# Fitting a nanobody to a glutathione peroxidase

A surface that mixes acidic side chains, exposed backbone and hydrophobic patches poses a chemical problem: a binder must cover the nonpolar parts without stranding polar groups away from water. Here a nanobody was varied against such a site on glutathione peroxidase from a Bacteroidota bacterium. All structures and outcomes came from computed assessments of the interface, not from measurement.

Target sequence: MKILFIFLYLIFSINSLAQDPGEENSIYRFSVMDVQGNEFDFSCLEGEKILIVNTASKYMFTPQLNDLQELYERYKDRNFIIIAFPANDFFNREPKGNEKIAQRYYKKYKISFPIMSKISVKGDNIHPIYDFLTHKSKNGNIDAEVKWNFHKYLIDRNGYVFKSLNPGTKPFDPEIVEWIEEN

Starting nanobody: QVKLEESGGGLVQAGGSLRLSCAASERLSSPVNVAWFRQAPGAEREFVAVILLFGGSTYYADSVKGRFTISRDNAKVTVYLQMNNLKREDTAVYFCAVGKRPRPSPRESRYDYWGQGTQVTVSS

Modelled complex:
Amino acid sequence: MKILFIFLYLIFSINSLAQDPGEENSIYRFSVMDVQGNEFDFSCLEGEKILIVNTASKYMFTPQLNDLQELYERYKDRNFIIIAFPANDFFNREPKGNEKIAQRYYKKYKISFPIMSKISVKGDNIHPIYDFLTHKSKNGNIDAEVKWNFHKYLIDRNGYVFKSLNPGTKPFDPEIVEWIEEN
Amino acid sequence: QVKLEESGGGLVQAGGSLRLSCAASERLSSPVNVAWFRQAPGAEREFVAVILLFGGSTYYADSVKGRFTISRDNAKVTVYLQMNNLKREDTAVYFCAVGKRPRPSPRESRYDYWGQGTQVTVSS
Repeated sequence: MKILFIFLYLIFSINSLAQDPGEENSIYRFSVMDVQGNEFDFSCLEGEKILIVNTASKYMFTPQLNDLQELYERYKDRNFIIIAFPANDFFNREPKGNEKIAQRYYKKYKISFPIMSKISVKGDNIHPIYDFLTHKSKNGNIDAEVKWNFHKYLIDRNGYVFKSLNPGTKPFDPEIVEWIEEN
Repeated sequence: QVKLEESGGGLVQAGGSLRLSCAASERLSSPVNVAWFRQAPGAEREFVAVILLFGGSTYYADSVKGRFTISRDNAKVTVYLQMNNLKREDTAVYFCAVGKRPRPSPRESRYDYWGQGTQVTVSS
């Protein structure tokens, strides 16, 4: 006569909940072109706090570029990196091609953090990495469009988008510095 | 896995020059940095030079500054060490190393992939 087979049923219910959302929502899935035409692999930044910023290099922006460089120099040995995306989306402030951009940032301004290829950070031609940064459906945490030159995104040590900061937030704002210094 | 092969070592007279090459099995992606280390007989391996592939910044050990130049061939997966005005103390096995981190370092532990080494011998 029939006998009971109850205990096999409980094991299957647990496994359906264990998904690793980090892979889908992590910046580490991206590889982009740097300004010198080399592939830049974000998975190599595991364990770093990352400040992502869309930049422009016309003369009026020299003070903020200098402040970003100073911030990087102070904190680069504390698991912190800045990744800059030159962008021309806001009033043609970054019109030159990548060769001239590299010369200006690396040679003229002496920037020492990574500079990516010029991309679009908004609109129909938005680059996939900024589509990720700006949409909660992609990053799991925030919806925040790029508002102007020097909009900032903070990425935690596990590659998740933590916060968006408006263009007016200065590189040494306490909100940035205290975040870098947290363990 | 990236595989590295050094070449260009050999015997050279003091004051002479050699150019070492480090060929990678695939195109190196940023934020990779590429370093040369060397090990003299009976000594610990020591840092020589590093190039950051982003920005092209270079750093040198004090003992080789002004004599050695690290560079990259953008059309190939090759990094070079040009060694000029060689001295007897430059005699060593030279190793190429790749670090998949965004920072250069003189410390061996920061490099993930290593070549087999190439012998450089500087005679008087």

Residues were numbered sequentially along each chain, not by an antibody scheme. Of the nanobody's binding loops, CDR1 lay along the target strand around Glu39, CDR2 near target Pro114, and CDR3 near target Leu45 and Glu48. The starting design was the first lead.

## S29A/P31L/G55N

Binder Ser29 grazed target Glu39, Pro31 rested against target Phe40 and Cys44, and the Gly55 backbone hydrogen-bonded to target Gln36. Relative to the start, predicted binding deteriorated sharply. The variant could not be placed reliably, and no single mutation could be blamed.

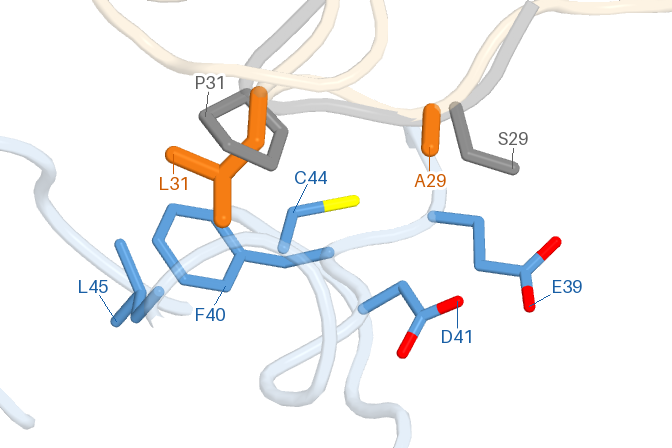
P31L and S29A near target Glu39, Phe40 and Cys44, with old side chains gray, new ones orange and target residues blue. Each close-up shows one of several predicted models, with close polar atoms joined by dashes; the text counts only contacts that most of the models share.

## P102Y

In CDR3, Pro102 lay against target Leu45, Glu48 and Ile81. Tyrosine left the modelled hold tighter, and this variant became the current lead. Tyr102 still covered target Leu45 and Ile81, while hydrogen-bonding to target Tyr72 and pairing backbones with target Cys44. The gain plausibly came from the larger ring and from a backbone NH, which proline lacks.

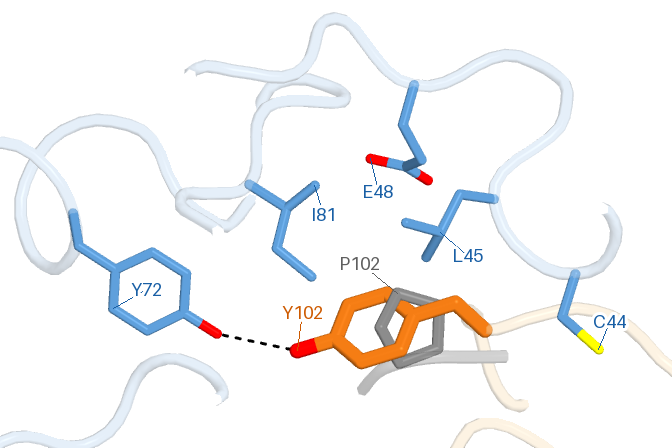
P102Y among target Cys44, Leu45, Tyr72 and Ile81.

## R101T

Binder Arg101 formed a salt bridge with target Glu46. The threonine variant was predicted to lose much of the current lead's affinity. No dependable complex emerged, suggesting that a short, neutral residue could not replace a long, positive one beside this carboxylate.

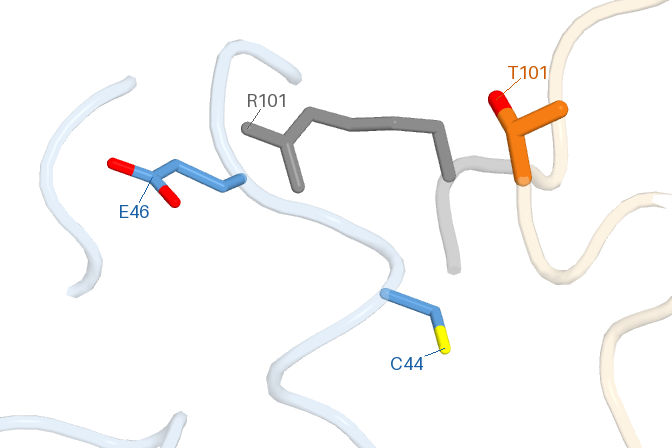
R101T beside target Cys44 and Glu46.

## R27Y/S30L/V32L

In CDR1, Arg27 hydrogen-bonded to target Gly37 and Asn38, Ser30 did so to target Asp34 and Glu39, and Val32 brushed target Cys44. Judged against the current lead, the mutations conferred greatly diminished predicted binding. Binder Leu30 paired with the strand's backbone and touched target Asn38, but Tyr27 and Leu32 in the binder made little or no contact. The lost side-chain hydrogen bonds were a likely cost.

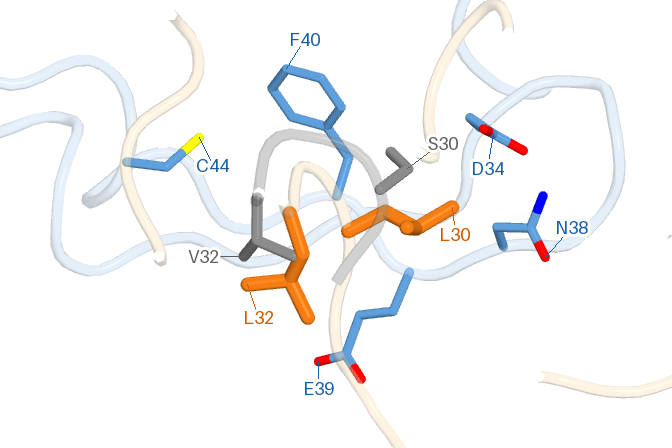
S30L and V32L near target Asp34, Asn38, Glu39 and Cys44.

## R27I/F54L/Y102F

These mutations replaced binder Arg27, bonded to target Asn38; Phe54, packed against target Tyr106, Phe113 and Pro114; and Tyr102, bonded to target Tyr72. By prediction, they probably impaired binding severely. Binder Ile27 had no stable partner, Leu54 reached only target Pro114, and Phe102 lacked the hydroxyl for target Tyr72. Losses in all three loops may have added up.

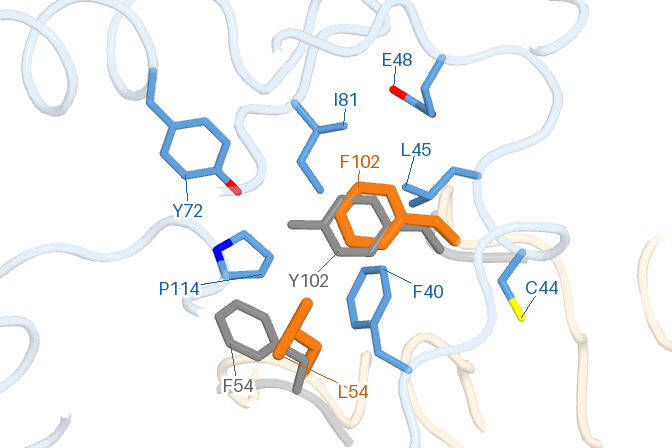
Y102F and F54L with target Leu45, Tyr72, Ile81 and Pro114.

## F54D

Here binder Phe54 changed alone, in its patch of target Tyr106, Phe113 and Pro114. Computed binding deteriorated steeply relative to the current lead, and no trustworthy arrangement was found. A small carboxylate presumably could neither cover this nonpolar patch nor repay the cost of shedding water.

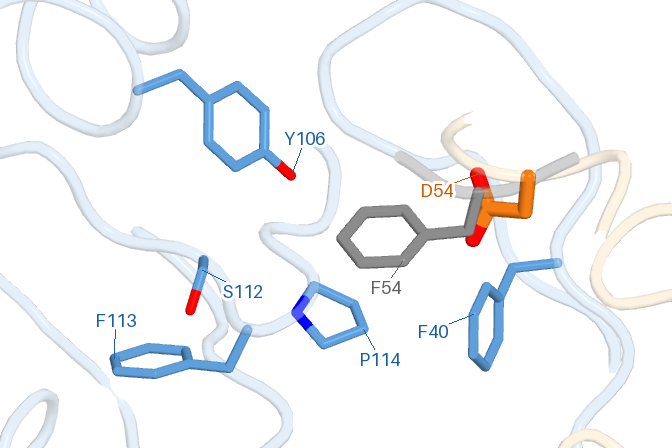
F54D near target Tyr106, Phe113 and Pro114.

## S30M/R101K/R103H

Binder Ser30 bonded to target Asp34, and binder Arg101 and Arg103 formed salt bridges with target Glu46 and Glu48, respectively. The mutations left the predicted hold far looser, without a credible bound geometry. Methionine lacks serine's hydroxyl, and histidine is shorter than arginine and mostly neutral, but the individual effects could not be separated.

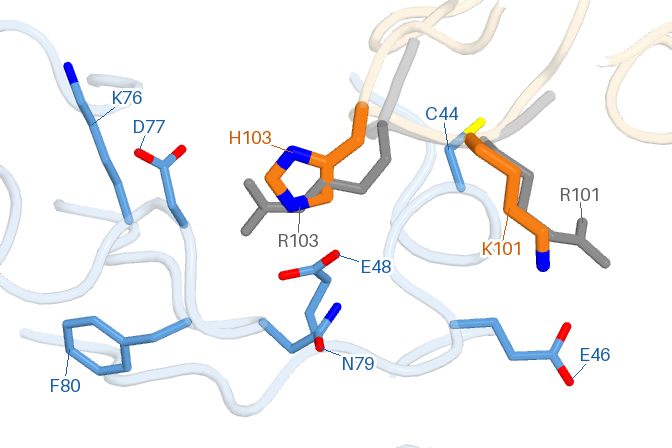
R103H and R101K, superimposed on the earlier design's pose, near target Glu46, Glu48 and Lys76.

## P31G/G55L/R101K

In the current lead, Pro31 touched target Phe40 and Cys44, Gly55 had no lasting contact, and Arg101 paired with target Glu46. The variant was predicted to gain affinity, and all its mutations were carried forward.

Binder Leu55 now packed against target Tyr106 and Ser112, while binder Gly31 and Lys101 only skimmed the surface. Binder Phe54 exchanged target Phe113 for Asp34, Phe40 and Met116. Broader CDR2 packing may have outweighed the losses, which included the hydrogen bond to target Tyr72.

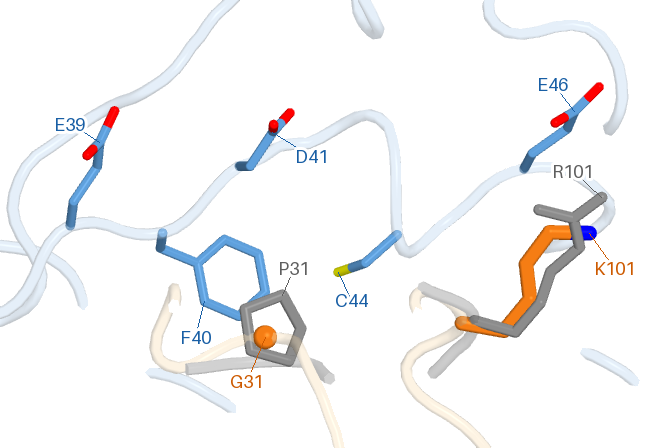
P31G and R101K near target Phe40, Cys44 and Glu46.

## G31P/N33T/L55G

Binder Gly31 lightly touched target Glu39, Phe40 and Cys44, Asn33 had no regular partner, and Leu55 covered target Tyr106 and Ser112. Judged against the current lead, this set conferred much weaker modelled binding. Proline recovered its packing, but glycine scarcely reached target Ser112, and binder Phe54 left target Phe40. This supported the inference that the nanobody's Gly31 and Leu55 worked well together.

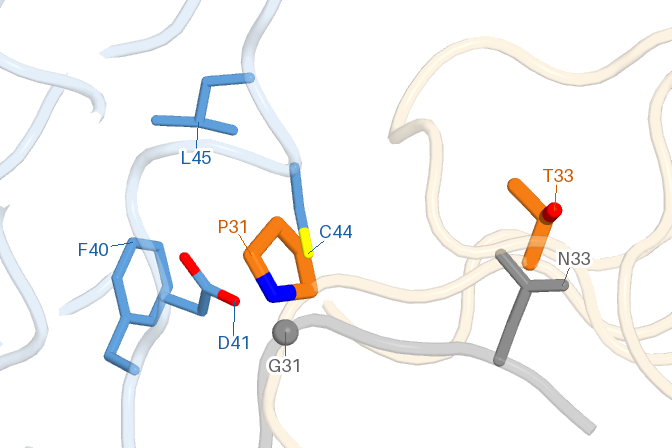
G31P and N33T near target Phe40, Asp41 and Cys44.

## N33T/Y102F/S105T

Binder Asn33 and Ser105 made no persistent contact, whereas Tyr102 sat among target Phe40, Cys44, Leu45, Ile81 and Pro114. In the model, the mutations probably impaired binding. Phe102 kept the same contacts, so the ring's packing did not explain the decline. Elsewhere, binder Leu55 and Arg103 lost packing against target Ser112 and Glu48, respectively.

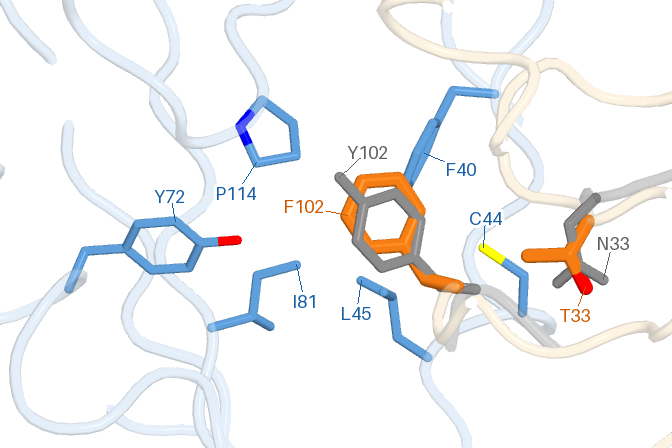
Y102F and N33T with target Phe40, Leu45, Ile81 and Pro114.

## G31D

Binder Gly31 sat just within reach of target Glu39, Phe40 and Cys44. With aspartate there, predicted binding fell far below that of the current lead. No reliable complex formed, possibly because the new charge crowded target Phe40 and was repelled by target Glu39 and Asp41.

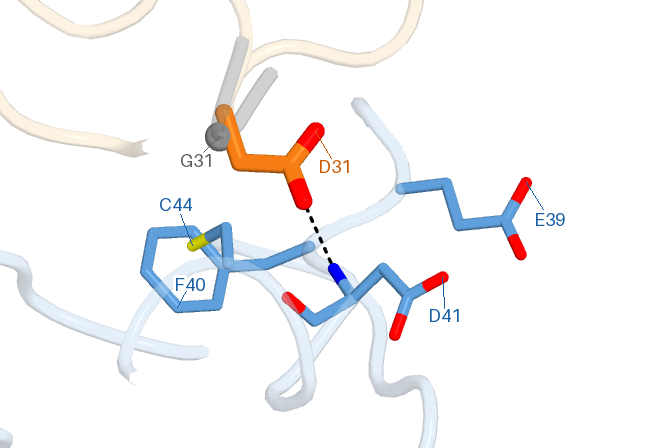
G31D beside target Glu39, Phe40, Asp41 and Cys44.

## V32Y/G99L/E108P

Neither Val32 in CDR1 nor Gly99 and Glu108 in CDR3 consistently touched the target. The mutations left the computed hold tighter, making this variant the current lead. Binder Tyr32 hydrogen-bonded to target Asp41 and leaned on target Cys44, and binder Lys101 gained a salt bridge with target Glu46. Tyrosine offered the most direct explanation, although the new leucine and proline, still out of contact, might have shaped CDR3.

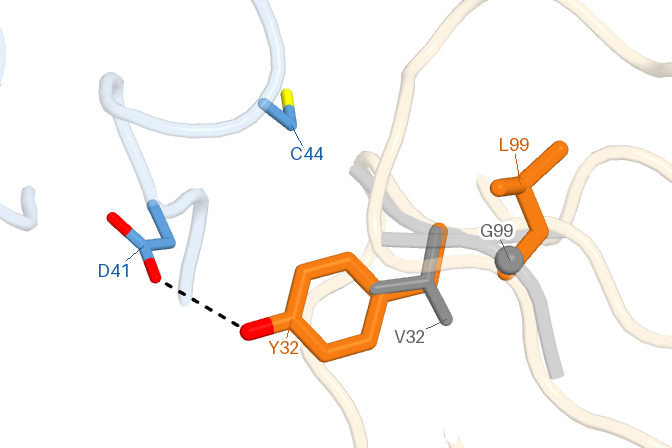
V32Y and G99L with target Asp41 and Cys44.

## Y32L/L55Q/R103I

Binder Tyr32 bonded to target Asp41, Leu55 covered target Tyr106 and Ser112, and Arg103 engaged target Glu48 and the backbone of target Lys76 and Phe80. The variant was expected to lose a great deal of affinity. Each replacement made only glancing contact, suggesting that both polar anchoring and hydrophobic packing had suffered.

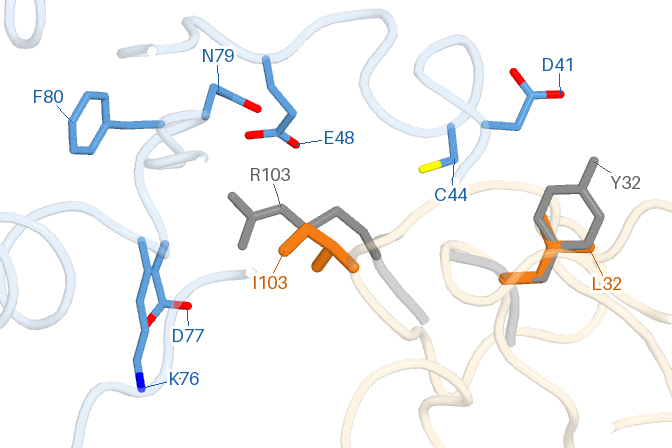
R103I and Y32L near target Asp41, Glu48, Lys76 and Phe80.

## Y102W

Binder Tyr102 nestled among target Phe40, Leu45, Ile81 and Pro114. Judged against the current lead, tryptophan conferred essentially no change in predicted binding, and tyrosine was retained. Trp102 preserved those contacts and the backbone bond to target Cys44, against which it also packed. The site apparently accepted a larger ring without rewarding it.

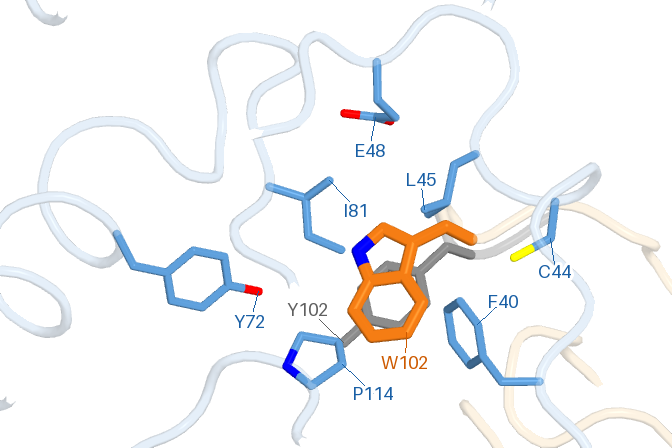
Y102W among target Phe40, Cys44, Leu45, Ile81 and Pro114.

## S29K/F54W/L55F

Binder Ser29 bonded to the backbone of target Glu39 and Asp41, while binder Phe54 and Leu55 covered the patch around target Tyr106. The prediction was that these mutations probably impaired binding. Lysine formed salt bridges with both acidic residues, but Trp54 lost target Phe40, Phe55 lost target Ser112, and binder Tyr32 disengaged. The added charge pairs seemingly could not offset a poorer fit.

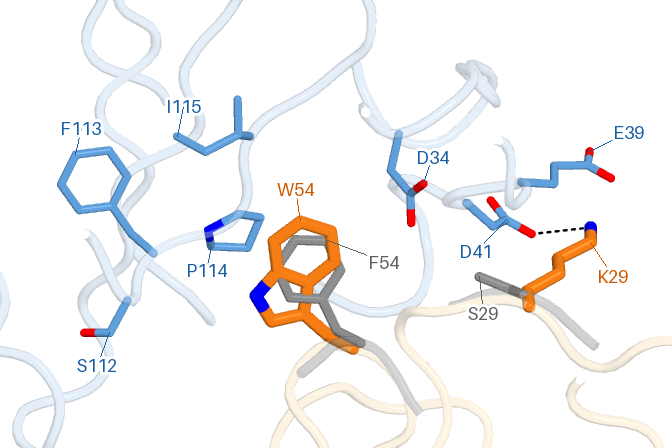
F54W and S29K near target Glu39, Asp41, Phe113 and Pro114.

## R27L/G31P/F54K

Binder Arg27 bonded to target Asn38, Gly31 grazed target Phe40 and Cys44, and Phe54 contacted target Asp34, Phe40, Tyr106 and Pro114. Relative to the current lead, modelled binding deteriorated greatly. Proline packed as before, but leucine found no partner, and lysine traded the ring's packing for a salt bridge with target Asp34. That trade, along with hydrogen bonds lost by binder Ser29 and Ser30, likely contributed.

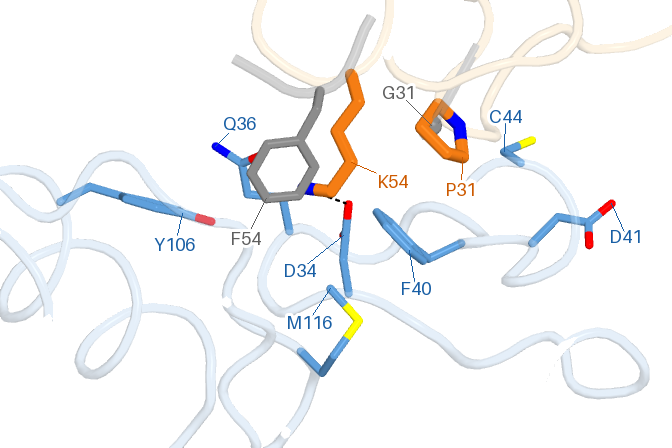
F54K and G31P near target Asp34, Phe40, Cys44 and Tyr106.

## The final design

The best design carried P31G/V32Y/G55L/G99L/R101K/P102Y/E108P. Its interface was modelled with confidence, and its predicted binding was far better than that of the start.

Final sequence: QVKLEESGGGLVQAGGSLRLSCAASERLSSGYNVAWFRQAPGAEREFVAVILLFLGSTYYADSVKGRFTISRDNAKVTVYLQMNNLKREDTAVYFCAVLKKYRPSPRPSRYDYWGQGTQVTVSS

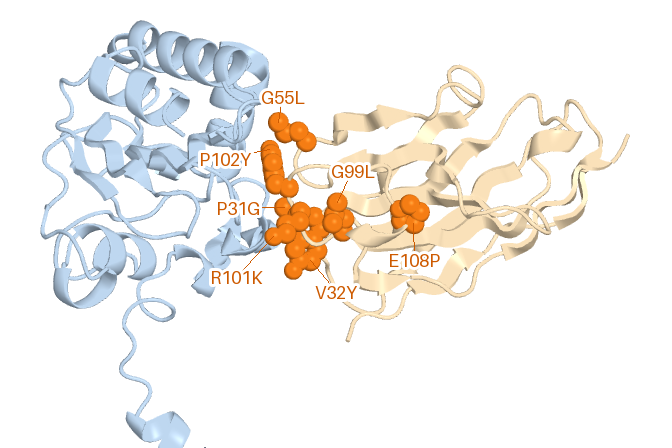
The final complex, with the target pale blue, the binder pale orange and side chains that differ from the start as orange spheres.

## What this target wants from a binder

The predictions favored hydrophobic anchors bordered by polar contacts. Binder position 102 suited tyrosine or tryptophan over target Leu45 and Ile81, with its backbone bonded to target Cys44. CDR2 did best with Phe54 and Leu55 against target Tyr106 and its neighbors.

Around these anchors, the models favored lysine or arginine at binder position 101 for target Glu46, and Arg103 for target Glu48. In CDR1, they favored Arg27, Ser29, Ser30 and Tyr32 as hydrogen-bonding partners for the target strand, together with a small Gly31.

The clearest things to avoid, each tested alone, were aspartate at binder position 31 or 54 and threonine at 101. Combined mutations also argued against aliphatic replacements for the polar contacts, and against gaining salt bridges at the expense of packing.